The binder covers a largely charged surface of a bacterial class I SAM-dependent methyltransferase, made up of one face of a helix, the neighbouring strands and an acidic loop. A few nonpolar side chains and accessible backbone groups lie among the charges.

Target sequence: MDKKRTCSQRLKAVVEALPLKPGIRVLEIGCGPGAAAREIVKHIGKGYVLAIDRSEKAIAQAVKNSEEEIRSGRLSFRKAAVEDFLLEPDEQPFDIAFAVRVGALDGRHPGKGEQALPKIAGALTENGKLYIDGGNPLREIPITGYR

Starting design, a 94-residue minibinder: MSIEERFEKVAKEFMEFVRKFMEKNGGKAPTYDQQRKEFAELAYKYGLIQEFDDLFSSTRRELKKGLKAGKSLDEIHEEILRKGAKVIKALEAQ

The two are predicted to dock like this:
């Protein structure tokens, strides 16, 4: 049995709790091998997911696992640390951001959290929201002070 | 085919897309997302999905720079090939 699919039941519940809709643009932070990103794509119609991770190895695996989603134009992966993340010029902002088990955002590394939050806020629309796992099943992280 | 030969095909078809788009849209270049979607499909077609992020970043930079400078699409295509070859060489050295 593929262990990624066993862990995905928890991720599937988290993804289903996100306020997804057709056409939504989603930024996933710390995407690992891409399991949550692929699940999000199923719920967004002609929307778009950009999934970032600092690990080149994780990105290579995510790309390998997600070739059809990438081909469709609804999913891209980018090697990036969230504390350094910036939209490309004329890249449209995202409607929501989402992170699972990212230490910069869950209190384990508060200094990295302070570096990451302004970057995330700058990548979101004016009304965009940041969600992390750890609530029931999601928790919103306030970003208003960083806009 | 080598990565460089595959990229030559990607660049050729990508520049054909840009030319047709601009002809249909009064000289207006495709947006970031329109370029990304086309480049992703071409990268998939020619087996360059792993190289996508670096090659698209290079291609987009040269297209934007060349259009701002008033260069022809043929001149831009040549710069895209030249800069992409450097990117590929760097990736192969890793």
């Amino acid at each position: 049995m593929d262990k990624k699919r066993t862990c995905s039941q928890r991720l599937k519940a988290v993804v289903e709790a996100l306020p997804l809709k057709p056409g939504i643009r989603v930024l996933e932070i710390g995407c690992g091998p891409g399991a949550a990103a692929r699940e999000i794509v199923k719920h967004i119609g002609k929307g778009y997911v950009l999934a970032i991770d600092r690990s080149e190895k994780a990105i290579a695996q995510a790309v390998k696992n997600s070739e059809e989603e990438i081909r469709s134009g609804r999913l891209s992966f980018r090697k990036a640390a969230v504390e350094d993340f910036l939209l490309e010029p004329d890249e449209q902002p995202f409607d929501i951001a989402f992170a699972v088990r990212v230490g910069a955002l869950d209190g384990r590394h508060p200094g990295k959290g302070e570096q990451a939050l302004p970057k995330i806020a700058g990548a979101l629309t004016e009304n965009g929201k940041l969600y992390i796992d750890g609530g029931n099943p999601l928790r919103e992280i306030p970003i208003t002070g960083y806009r | 085919m080598s990565i460089e030969e595959r990229f030559e095909k990607v660049a050729k078809e990508f520049m054909e897309f840009v030319r047709k788009f601009m002809e249909k849209n009064g000289g207006k270049a495709p947006t970031y997302d329109q370029q990304r979607k086309e480049f992703a499909e071409l990268a998939y077609k020619y087996g360059l999905i792993q190289e996508f992020d670096d090659l698209f970043s290079s291609t987009r930079r040269e297209l934007k720079k060349g259009l701002k400078a008033g260069k022809s699409l043929d001149e831009i295509h040549e710069e895209i090939l030249r800069k992409g070859a450097k990117v590929i060489k760097a990736l192969e050295a890793q």

All structures and binding outcomes described here come from computation, and none has been measured.

The binder meets this surface with its second and third helices. From helix 2, Y32 lies against the target's acidic loop (E88 to E91), D33 pairs with target R25, R36 rests on target Y48, and Y44 reaches the target helix. From helix 3, I49 and Q50 sit near target V63, D53 lies against target R78, and R60 reaches the acidic loop. Each substitution is made in the working design, the best binder so far, and judged against it.

## Trial 1: R36V

R36V sharply decreases predicted affinity. The arginine on helix 2 lies against target Y48 and hydrogen-bonds to the backbone of target G73. Valine is short and cannot make that bond, and the variant has no reliably modelled placement, which suggests that an anchor has been removed. The starting design remains the working design.

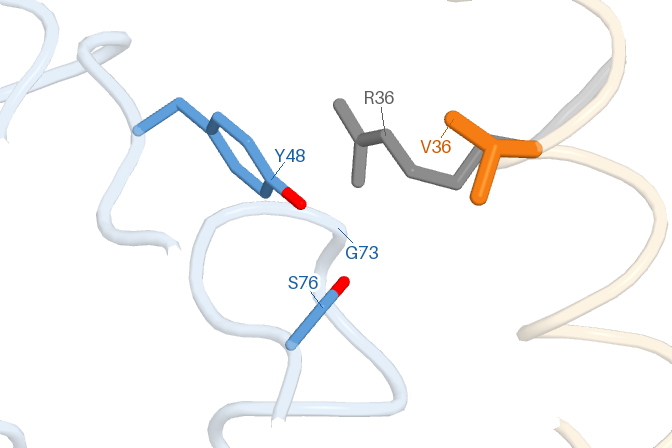
R36V laid onto the earlier design's pose near target Y48, G73 and S76, with the old side chain gray, the new one orange and target residues blue. In every panel, a dashed line is a polar contact in that particular model; a bond that most other predictions lack is treated as absent in the text.

## Trial 2: K64L

With K64L, predicted affinity increases greatly. The lysine on helix 3 only grazes target P89, whereas leucine settles against it. A proline ring offers a nonpolar surface even within an acidic loop, and leucine probably covers it better than a flexible, charged side chain can. K64L is carried forward.

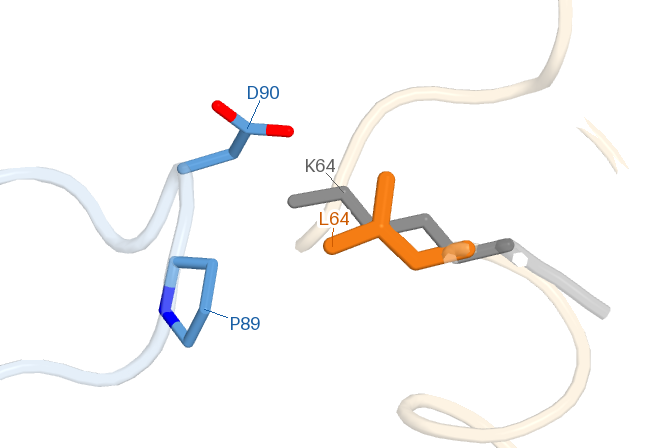
K64L beside target P89 and D90.

## Trial 3: Y44E

Y44E brings a large decrease in predicted affinity and is discarded. In the working design, this helix 2 tyrosine lies across target E67 and R71. The variant cannot be placed with confidence, so its contacts are unknown. A likely explanation is that glutamate removes the ring's packing surface while bringing negative charge toward target E67 and E68.

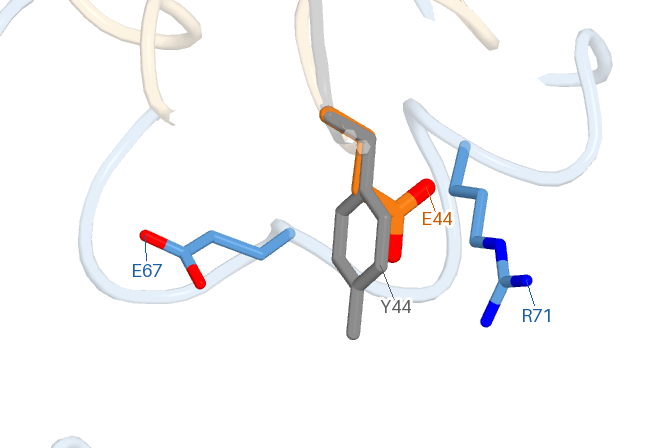
Y44E superimposed on the earlier design's pose, with target E67 and R71.

## Trial 4: R60A

Predicted affinity increases with R60A, which joins K64L in the working design. The helix 3 arginine forms a salt bridge with target D90 and a hydrogen bond to the backbone of target P89, while alanine makes no lasting contact. Elsewhere, binder F52 now meets target I70 and binder L64 meets target D90, although binder Y32 loses its hydrogen bond to target R78. Removing the long side chain may let the helix settle in a way that outweighs the lost polar contacts.

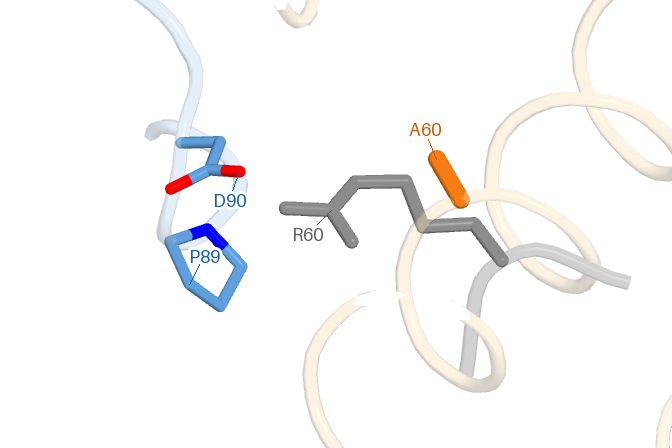
R60A beside target P89 and D90.

## Trial 5: R36K

R36K decreases predicted affinity by a wide margin and is not kept. Lysine retains the positive charge, yet no dependable binding pose emerges. Charge alone therefore seems insufficient here. Arginine's flat guanidinium group may be what allows one side chain to rest on target Y48 and also bond to the backbone of target G73.

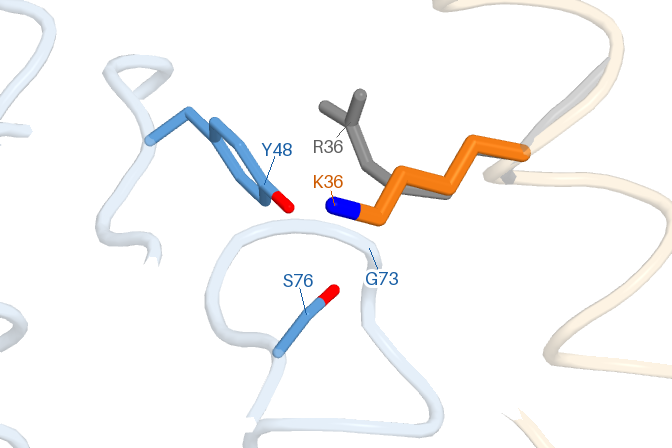
R36K laid onto the earlier design's pose, with target Y48, G73 and S76.

## Trial 6: A40I

With A40I, predicted affinity decreases steeply. Alanine on helix 2 sits against target R71, while isoleucine contacts target I70 instead. Its neighbours rearrange too: binder K37 gains target G73 and binder Y44 gains target E67 and I70, but binder E41 loses its packing against R71 and binder I49 loses I70. The branched side chain probably disturbs a close fit between the helices, and alanine stays.

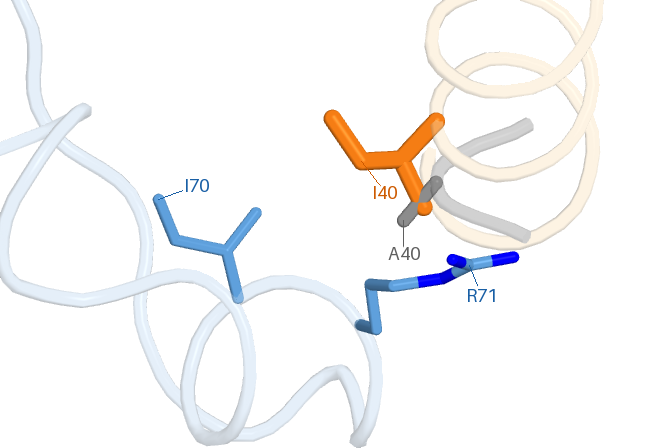
A40I beside target I70 and R71.

## Trial 7: R36M

R36M produces a large decrease in predicted affinity, leaving the working design unchanged. Methionine is long and flexible enough that it might cover target Y48, but it cannot donate arginine's hydrogen bond to target G73. The variant's position on the target is too uncertain to show whether any packing survives.

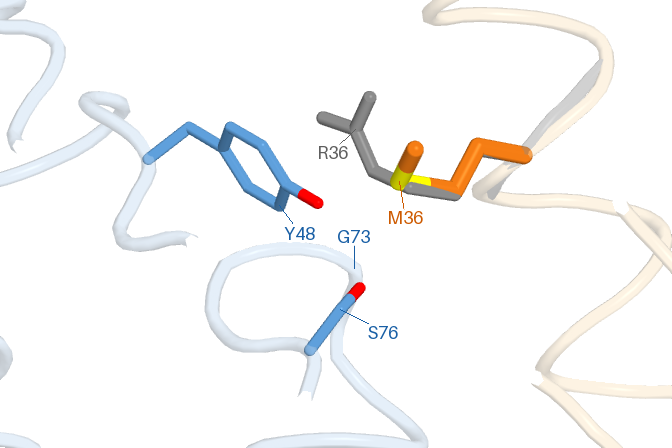
R36M overlaid on the earlier design's pose, with target Y48, G73 and S76.

## Trial 8: S57R

S57R increases predicted affinity. Serine on helix 3 hardly reaches target R78 and E88, whereas arginine lies along both and forms a salt bridge with E88. This also brings its positive charge close to that of R78, but the added packing and ion pair apparently more than compensate. The working design now carries S57R+R60A+K64L.

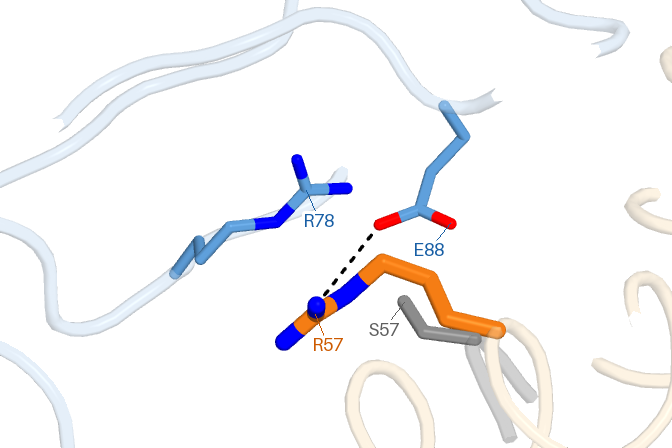
S57R beside target R78 and E88.

## Trial 9: Y44N

Predicted affinity decreases with Y44N, so tyrosine is retained. In the current working design it hydrogen-bonds to target E68 and leans on target R71. Asparagine still touches R71 but loses the bond to E68, and binder E41 loses both its packing and its salt bridge with R71. Taken with Y44E, this suggests that tyrosine's size and reach help organize the patch.

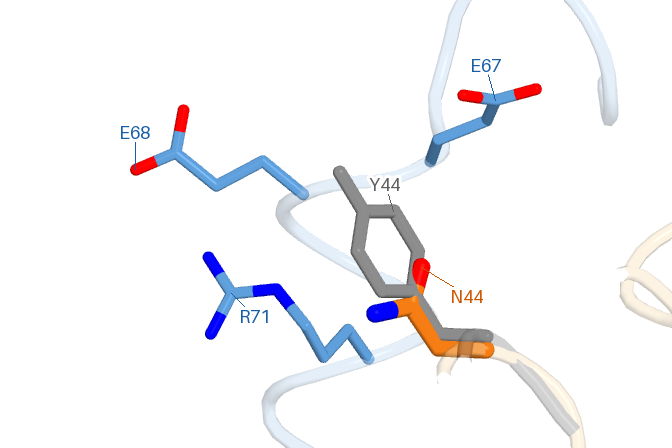
Y44N with target E67, E68 and R71.

## Trial 10: R36I

R36I decreases predicted affinity and is set aside. Isoleucine fits against target Y48 and G73, but arginine's hydrogen bond to the G73 backbone is gone. The substitution also removes a positive charge from beside target R25, and any relief from that repulsion seems too small to make up for the loss.

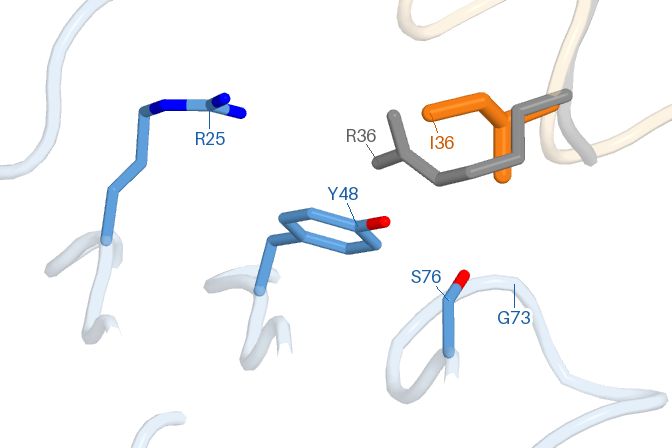
R36I with target R25, Y48, G73 and S76.

## Trial 11: D54E

D54E leaves predicted affinity essentially unchanged. Although this position is on helix 3, neither aspartate nor glutamate makes a persistent contact with the target. The charge is the same and the extra methylene appears to reach nothing useful, so the working design keeps D54.

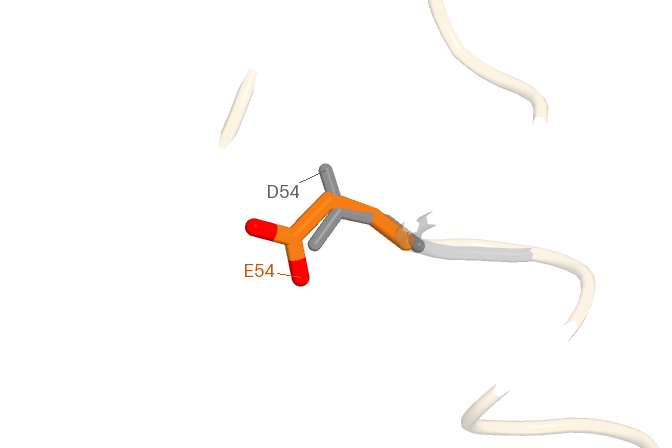
D54E, with no target residue close enough to be drawn.

## Trial 12: Y32H

With Y32H, predicted affinity stays about level. Tyrosine on helix 2 rests against target D90 and E91. Histidine keeps both contacts, adds one with target E88 and hydrogen-bonds to D90, while binder L64 regains target P89. Either ring seems to suit the acidic loop, though the contacts do not explain why the additions bring no gain. Y32 stays.

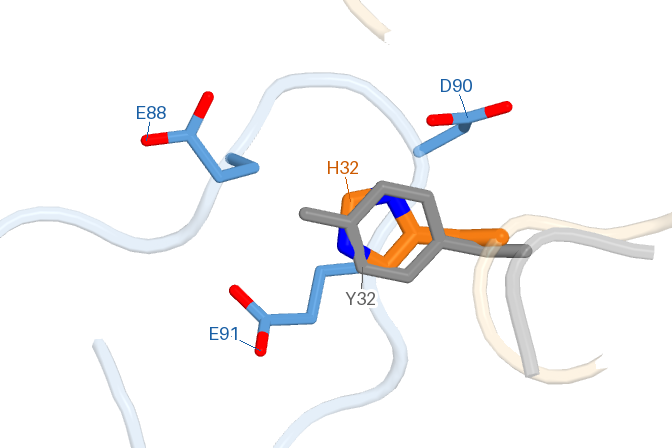
Y32H beside target E88, D90 and E91.

## Trial 13: R36W

R36W greatly decreases predicted affinity and is dropped. In place of arginine's contacts with target Y48 and G73, there is no trustworthy pose to inspect. Tryptophan has a flat surface and a hydrogen-bond donor, but its bulky, rigid ring probably cannot present them where arginine does.

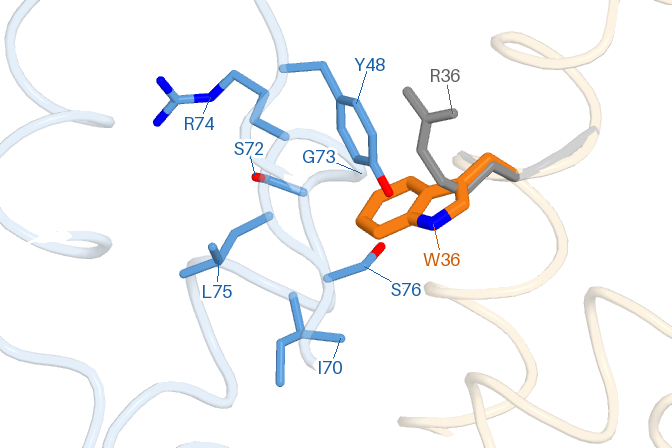
R36W laid onto the earlier design's pose, with target Y48, I70, S72, G73, R74, L75 and S76.

## Trial 14: R36M

R36M, now made in a design that includes S57R, again decreases predicted affinity, though less severely. This time the complex can be modelled: methionine lies on target Y48, and binder L64 picks up target P89. The hydrogen bond to target G73 is absent, as with isoleucine, supporting the idea that packing does only part of arginine's job. R36 remains.

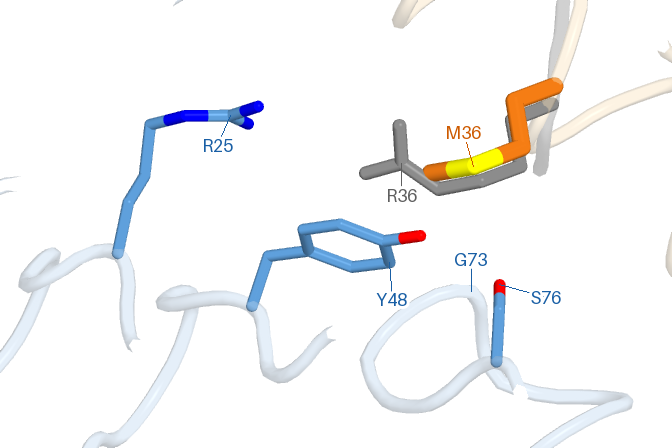
R36M with target R25, Y48, G73 and S76.

## Trial 15: Q50M

Q50M makes no appreciable difference to predicted affinity and is not adopted. Glutamine on helix 3 touches target A60 and V63 and hydrogen-bonds to the A60 backbone. Methionine touches both without the bond, and binder I49 loses contact with V63. This backbone bond may contribute little, or methionine's nonpolar surface may offset its loss.

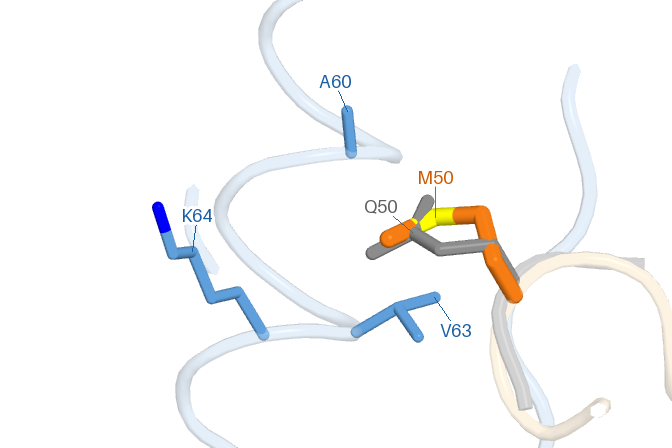
Q50M beside target A60, V63 and K64.

## Trial 16: V10A

Predicted affinity holds steady with V10A. The position is on helix 1, and neither valine nor alanine has a sustained contact with the target. Trimming the side chain could matter for the binder's own stability, which this outcome does not address. The working design retains V10.

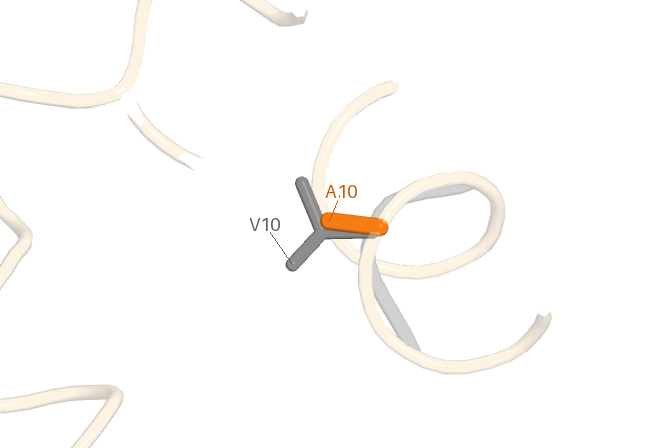
V10A, with no target residue near enough to be shown.

## Trial 17: I49V

After I49V, predicted affinity is much the same. Isoleucine on helix 3 covers target V63 and I70. Valine keeps both and also touches target E67, while binder L64 gains target P89. This small hydrophobic patch appears to accept either branched side chain, and I49 is left in place.

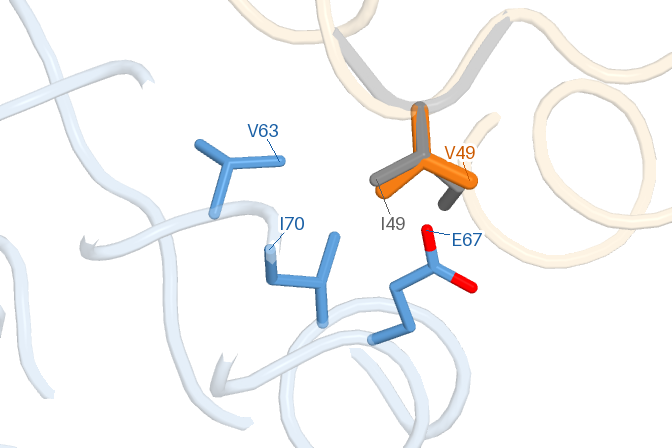
I49V beside target V63, E67 and I70.

## The final design

The best design overall carries S57R+R60A+K64L, all on helix 3. Its predicted affinity is far higher than that of the starting design, and its interface is modelled with confidence.

Final sequence: MSIEERFEKVAKEFMEFVRKFMEKNGGKAPTYDQQRKEFAELAYKYGLIQEFDDLFRSTARELLKGLKAGKSLDEIHEEILRKGAKVIKALEAQ

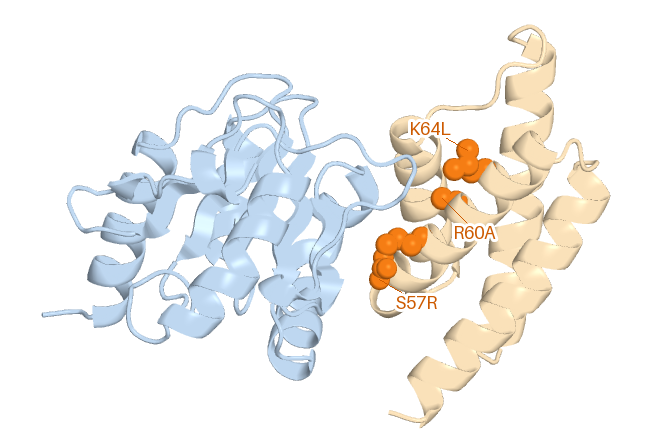
The whole final complex, with the target pale blue, the binder pale orange and the side chains that differ from the start as orange spheres.

## What this target wants from a binder

On binder helix 2, the predictions favor arginine at 36, lying on target Y48 and bonding to the backbone of target G73. They favor tyrosine at 44, against target E68 and R71, and a small residue at 40, where alanine fits beside R71. Salt bridges from binder D33 to target R25 and from binder E41 to target R71 accompany these contacts, although neither position is varied here.

On helix 3, the predictions favor leucine at 64 against the target's P89 and D90, alanine over arginine at 60, and arginine at 57 to reach target E88. The acidic loop thus seems to reward positive charge only in the right place. Binder F52 on target I70, D53 paired with target R78 and R61 paired with target E88 also belong to this face, but are untested. There is some latitude at binder positions 32 (tyrosine or histidine), 49 (isoleucine or valine) and 50 (glutamine or methionine), and the modest changes at 10 and 54, which lack steady contacts, offer no predicted gain.

The substitutions to avoid, by these predictions, are replacing R36, even with lysine or a long hydrophobic residue, exchanging Y44 for a shorter polar or acidic side chain, and adding branched bulk at 40.